# Nanobody variants against a Pseudomonas carrier domain-containing protein

The nanobody covered a largely helical surface of a Pseudomonas carrier domain-containing protein, where exposed hydrophobic side chains lay among charged ones. All structures and binding effects described here were computed, and none was measured.

Target sequence: MDREGIKQRVLDALGIILVDKSPIHDEATFAELVLDKEDVDDLFARLESLFGCRFPGFIRERASLRPEHVSLPMLVDLILLMQQETDSPSRSDEKGSPTGKRRS

Starting nanobody: QLQLQESGPGLVKPSETLSLTCTVSGGSVIRVGIFWSWIRQPPGKGLEWIGHIYMFGLTDYNPSLKNRVTISVDTSKNQFSLKLSSVTAADTAVYYCARIDSDTGEFDSRGQGTLVTVSS

Structure prediction before any mutation:
């Protein structure tokens, strides 16, 4: 599916979730859409079902805690990338456990 | 087979900027679910996480370093880079680039490491 088709389906999903559709536009951030946590979870669940993908957990968290950092163009581009990874061989993971601190 | 290789000057003067590049081969730096990370080990100490960059240029940095650290990616060269400004002797360390799974925090791959000495 091309980028324009993905964008339209994301916009359609928002149209189902939001009672007030007035903030929906192509470049909207999650902050501008005034999505609460339940709306964010519902949106990601709908998109995962529609596109047959799984969003990384840190993006769901970022969308809820820092909604100004996540926008509709980013979400569309993320879906594009995940479709490309689905068409390619899965990630090959070499196990290693650094003991260093990681910032959340 | 995925490989990471650090490159950059091994000697940096105090107050200057430490600059390192990690070249990724055998895989793409454009990858969902990966933290492209910088870690260091000062002499006689354990590993210290510096920060990471992930998709769309989003970064997180160690709070003790955050005002001095910039991590960036160059997709055309399949590389990511570290800049650490205003260095002192305390920044002398072996520096590693690493590929870390964002959901598990498990270390996938690490470069060989490069010693950077901060000295006049």
């Amino acid at each position: 599916m091309d980028r324009e088709g993905i964008k339209q389906r994301v916009l359609d999903a928002l149209g189902i979730i939001l009672v007030d559709k007035s903030p929906i536009h192509d470049e909207a951030t999650f902050a501008e859409l005034v999505l609460d946590k339940e709306d964010v979870d519902d949106l990601f669940a709908r998109l995962e079902s529609l596109f047959g993908c799984r969003f990384p957990g840190f993006i769901r968290e970022r969308a809820s805690l820092r909604p100004e950092h996540v926008s509709l163009p980013m979400l569309v581009d993320l879906i594009l990338l995940m479709q490309q990874e689905t068409d390619s061989p899965s990630r090959s993971d070499e196990k290693g456990s650094p003991t260093g601190k990681r910032r959340s | 087979q995925l490989q990471l290789q650090e490159s950059g000057p091994g000697l940096v003067k105090p107050s200057e900027t430490l600059s390192l590049t990690c070249t990724v081969s055998g895989g793409s730096v454009i990858r969902v679910g990966i933290f492209w990370s910088w870690i260091r080990q000062p002499p006689g100490k354990g590993l210290e996480w510096i920060g990471h960059i992930y998709m769309f240029g989003l970064t997180d940095y160690n709070p003790s370093l955050k005002n001095r650290v910039t991590i960036s990616v160059d997709t055309s060269k399949n590389q990511f880079s570290l800049k650490l400004s205003s260095v002192t002797a305390a920044d002398t360390a072996v520096y590693y680039c690493a590929r870390i799974d964002s959901d598990t925090g498990e270390f996938d791959s690490r470069g060989q490491g490069t010693l950077v000495t901060v000295s006049s």

Each mutant was made from, and compared with, the baseline, meaning the best design up to that point. Numbering is sequential along each chain, and residues belong to the binder unless marked as the target's.

1. The edits were D to E at position 60, D to S at 101 and S to T at 102. D60 and D101 had formed salt bridges with target R62 and R91 respectively, while S102 had grazed target P56 and F58. The mutant was predicted to bind more weakly. It could not be placed reliably, so disturbed charge pairing was only a possible cause.

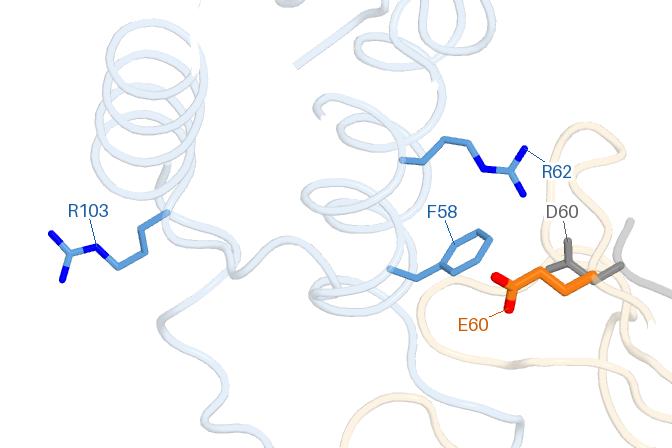
D to E at position 60, with the old side chain gray, the new one orange, and target F58, R62 and R103 blue. The close-ups each come from a single predicted structure, whose polar contacts are dashed; a bond that most other predictions lack is treated as absent in the text.

2. This mutant changed G to R at position 33, Y to A at 54 and F to I at 107. G33 had skimmed target P56 and R91, Y54 had touched target F58 and hydrogen-bonded to target R62, and F107 had lacked a steady partner. A large predicted gain made this the baseline. In a shifted pose, R33 lay against target P56 and hydrogen-bonded to the target's R54 backbone. A54 still met target F58, while L58 and the T59 backbone engaged target R62. Added reach at 33 and reduced bulk at 54 may both have helped.

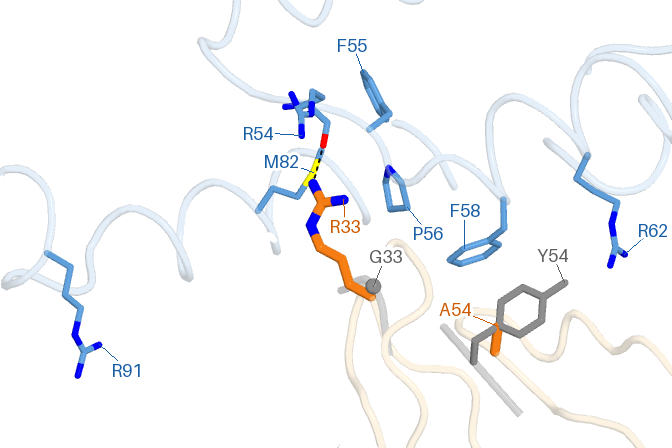
G to R at position 33 and Y to A at 54, with target R54, P56, F58 and R62.

3. Next came R to K at position 33, F to L at 56 and T to S at 59. R33 had held target R54 and P56, F56 had covered target M74, D77 and L78, and the T59 backbone had bonded to target R62. A much weaker binder was expected. All those contacts survived, although L58 left target R62 and nearby packing changed. Leucine may have covered the helix less fully than a ring, but no edit was isolated.

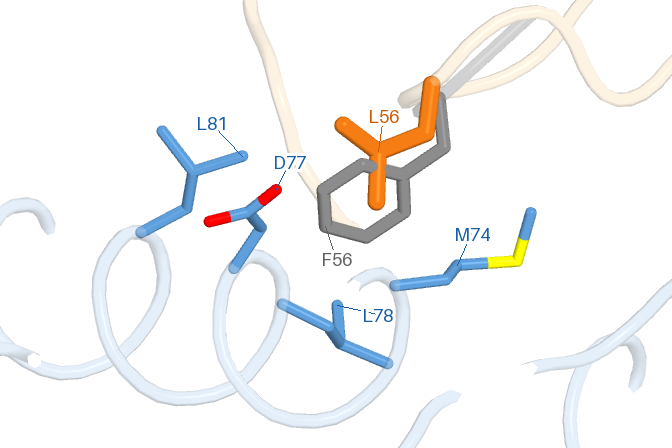
F to L at position 56 beside target M74, D77 and L78, with the old binder laid onto the new pose.

4. V became L at position 32, D became K at 101 and S became L at 102. V32 had nestled among target P56, L78, L81 and M82, S102 had touched target F58, and D101 had been unengaged. The predicted loss was large. No dependable pose emerged, leaving crowding by the larger side chains a conjecture.

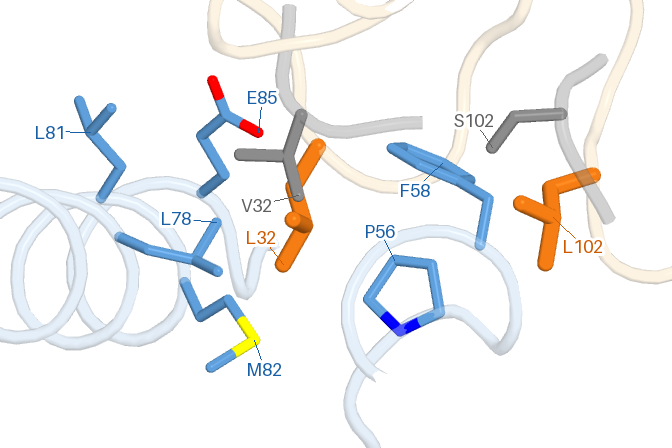
V to L at position 32 and S to L at 102, with target P56, F58, L78 and M82.

5. The edits were R to Q at position 31, R to H at 33 and A to T at 54. R31 had brushed target E85, R33 had engaged target R54 and P56, and A54 had met target F58. Together they were predicted to be damaging. Q31 had no steady contact and T54 kept its partner. H33 still touched target P56 but lacked the backbone hydrogen bond, perhaps through shorter reach.

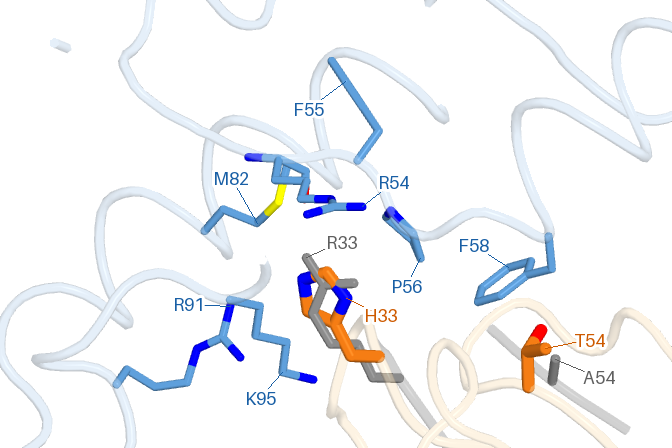
R to H at position 33 and A to T at 54, with target R54, P56 and F58.

6. This mutant combined R to S at position 33, F to I at 35 and D to L at 103. R33 had contacted target R54 and P56, F35 had rested on target F58, and D103 had grazed target P56 and G57. It was predicted to bind far more weakly. Its placement was uncertain, but shrinking two CDR1 side chains plausibly cost packing.

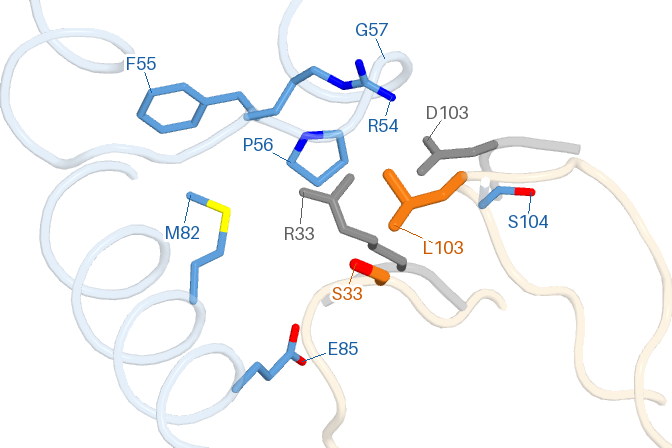
D to L at position 103 and R to S at 33, laid onto the earlier pose, with target R54, P56 and G57.

7. R became F at position 31, F became K at 56 and D became S at 60. R31 had lightly touched target E85, F56 had lain on target M74, D77 and L78, and D60 had paired with target R62. A large predicted loss followed. No trustworthy structure showed why, though lysine would poorly suit a mostly hydrophobic patch, and serine cannot form a salt bridge.

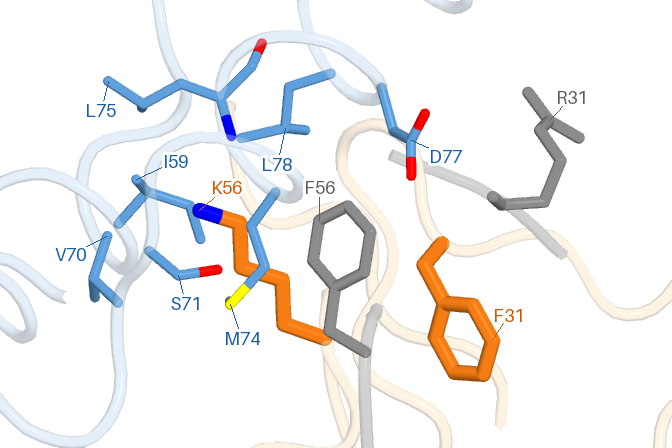
F to K at position 56 and R to F at 31, laid onto the earlier pose, with target M74, D77 and L78.

8. The edits were R to Y at position 33, G to N at 57 and D to H at 101. Only R33 had made steady contacts, with target R54 and P56. This was expected to be a weaker binder. The pose shifted, but Y33 kept both interactions and the other two stayed unengaged, so the contacts did not explain the loss.

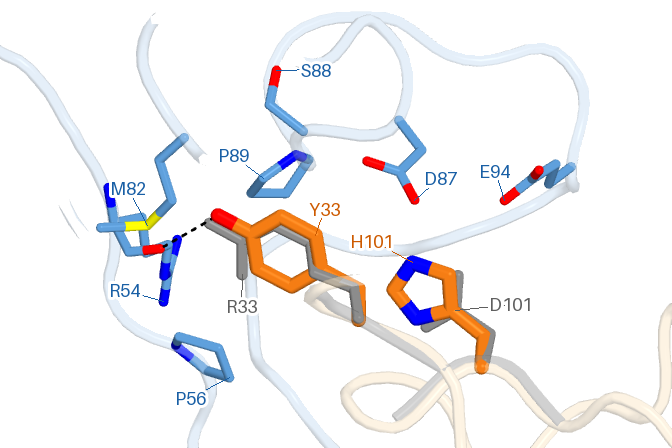
R to Y at position 33 and D to H at 101 near target R54 and P56, with the old binder laid onto the new pose.

9. Next came I to Y at position 34, M to I at 55 and G to N at 57. M55 had leaned on target L81, and the others had lacked steady partners. The mutant was predicted to bind more tightly and became the baseline. As the pose moved, I55 reached target F58 as well as target L81, and R33 added packing against target R54. Branched isoleucine may have fitted better, though indirect effects of Y34 and N57 remained possible.

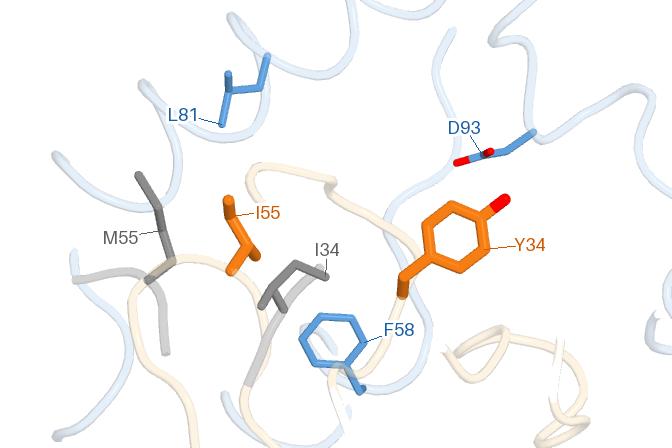
M to I at position 55 and I to Y at 34, with target F58, L81 and D93.

10. This mutant changed R to F at position 33, N to D at 57 and D to E at 103. R33 had touched target P56 and bonded to the target's R54 backbone, close to that residue's positive charge. D103 had formed a salt bridge with target R54, and N57 had been unengaged. The edits were predicted to be tolerated but were not kept. In a shifted pose, F33 lay against target R54, P56 and M82, while E103 met target P56 and bonded to the target's G57 backbone. Extra packing and less repulsion may have offset the lost bonds.

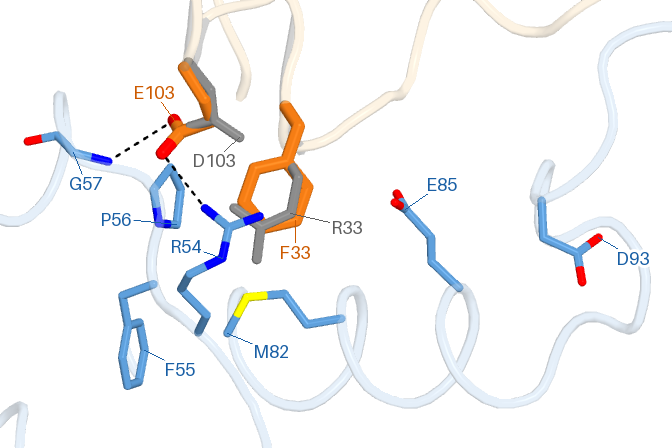
R to F at position 33 and D to E at 103, with target R54, P56, G57 and M82.

11. V became I at position 29, Y became K at 34 and L became F at 58. Only L58 had a steady partner, target R62. The result was a predicted gain, and all three edits entered the baseline. The pose adjusted, and the new ring touched target F58, I59, R62, H69 and M74. That broader packing was the likeliest reason, although I29 and K34 could have contributed without steady contact.

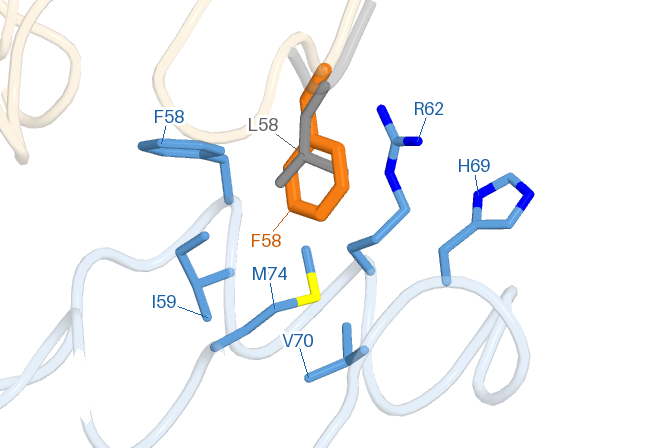
L to F at position 58, with target F58, I59, R62, H69 and M74.

12. The edits were G to K at position 26, G to E at 27 and A to T at 54. The glycines had been unengaged, and A54 had touched target F58. Predicted binding was about the same, and the baseline stood. T54 kept that contact, suggesting room for threonine. Elsewhere, R31 and V32 lost contacts while R33 and F56 gained some.

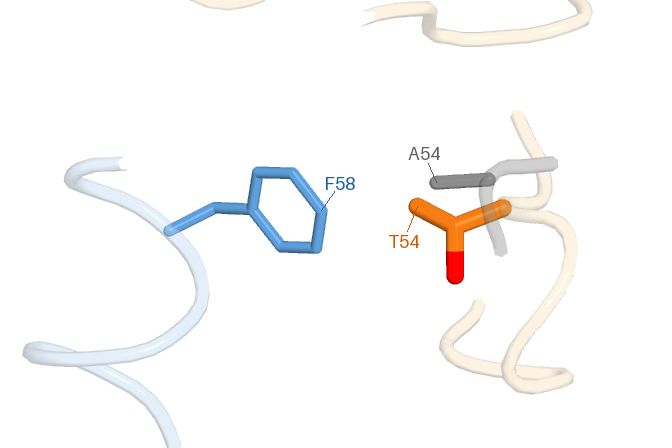
A to T at position 54, with target F58.

13. This mutant combined F to L at position 35, F to Y at 58 and D to Q at 103. F35 had met target F58, the binder's F58 had sat among target F58, I59, R62, H69 and M74, and D103 had skimmed target P56 and G57. The combination was predicted to be very damaging. L35 kept its partner, Q103 had none, and Y58 hydrogen-bonded to the target's H69 backbone. The pose shifted and R33 left target P56, possibly to accommodate the hydroxyl or the smaller L35.

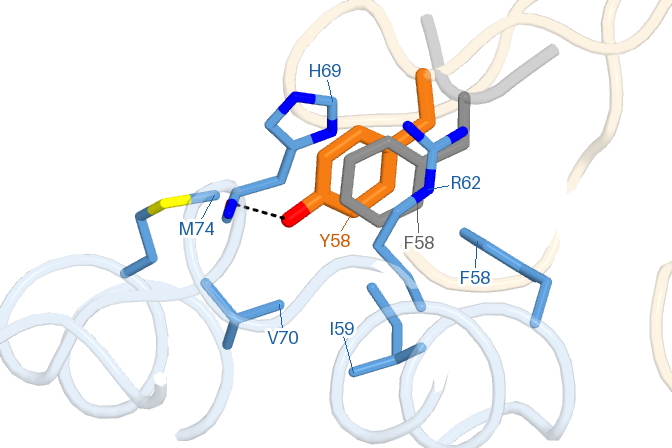
F to Y at position 58, with target I59, R62, H69 and M74.

14. Next came R to N at position 33, I to T at 55 and F to Y at 58. R33 had held target R54 and P56, I55 had touched target F58 and L78, and the ring had occupied the site by target H69. Much weaker binding was predicted. Y58 again bonded to the target backbone, but N33 and T55 made only glancing contacts, suggesting that small polar residues covered this surface poorly.

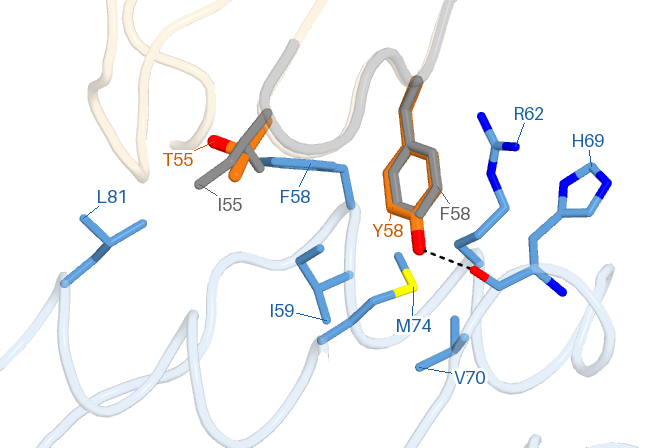
F to Y at position 58 and I to T at 55, with target F58, H69, M74 and L81.

15. G became T at position 26, V became K at 32 and R became Y at 99. G26 had been unengaged, V32 had sat among target P56, L78, L81, M82 and E85, and R99 had paired with target D93. The predicted loss was large. K32 took over R31's salt bridge to target E85 but missed both target leucines, while T26 and Y99 made no steady contact. Lost hydrophobic packing and charge pairing probably both mattered.

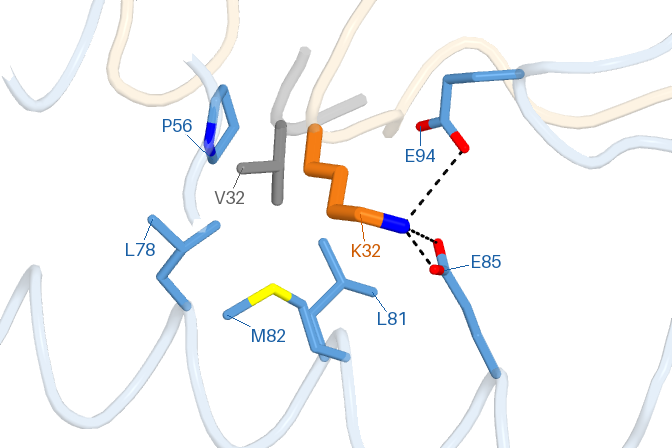
V to K at position 32, with target P56, L78, L81, M82 and E85.

16. The edits were V to I at position 32, R to V at 33 and F to Y at 58. V32 had filled the patch around target L78, R33 had engaged target R54 and P56, and the ring's partners had included target H69 and M74. A far weaker binder was expected. I32 kept valine's contacts, V33 lost the backbone hydrogen bond, and Y58 bonded to the target's H69 backbone but left target M74. Either loss could have contributed.

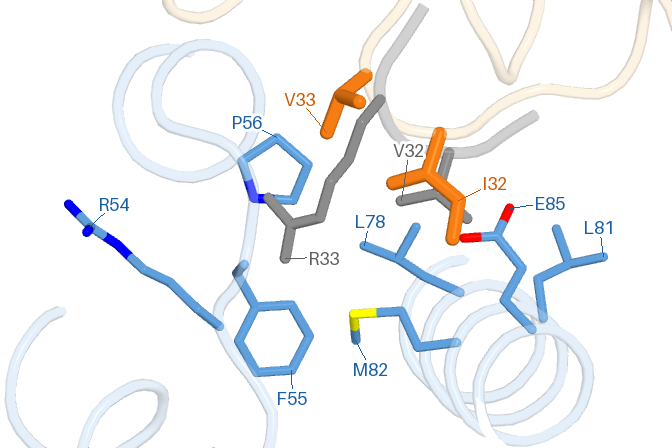
V to I at position 32 and R to V at 33, with target R54, P56, L78 and M82.

The best design was mutant 11, predicted to bind far more tightly than the start. It carried I29, R33, K34, A54, I55, N57, F58 and I107.

Final nanobody: QLQLQESGPGLVKPSETLSLTCTVSGGSIIRVRKFWSWIRQPPGKGLEWIGHIAIFNFTDYNPSLKNRVTISVDTSKNQFSLKLSSVTAADTAVYYCARIDSDTGEIDSRGQGTLVTVSS

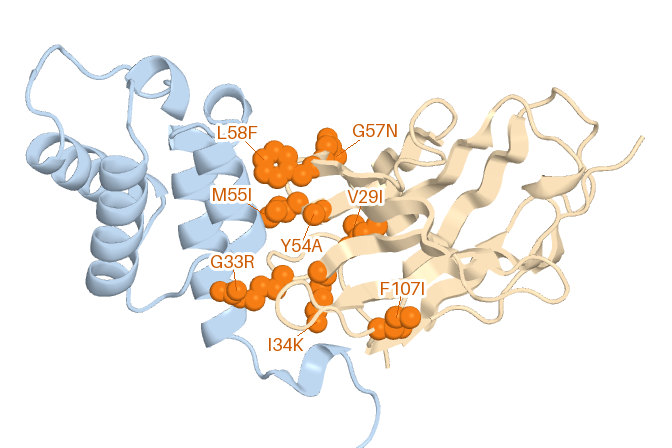
The whole final complex, with the target pale blue, the binder pale orange and side chains that differ from the start as orange spheres.

The predictions favored a hydrophobic CDR2: a small residue at 54 and isoleucine at 55 against target F58, phenylalanine at 56 over target M74 and L78, and phenylalanine at 58 among target I59, R62 and H69. In CDR1 they favored valine at 32, phenylalanine at 35 and arginine at 33 reaching the target's R54 backbone, although phenylalanine at 33 was tolerated in one combination. R31 and R99 supplied salt bridges to the target's acidic E85 and D93.

Because edits always came in groups, the cautions were inferences. The predictions argued against lysine at 32 or 56, short side chains at 33, threonine at 55, replacing the rings at 35 or 56, changing D60, and tyrosine at 58 despite its added hydrogen bond.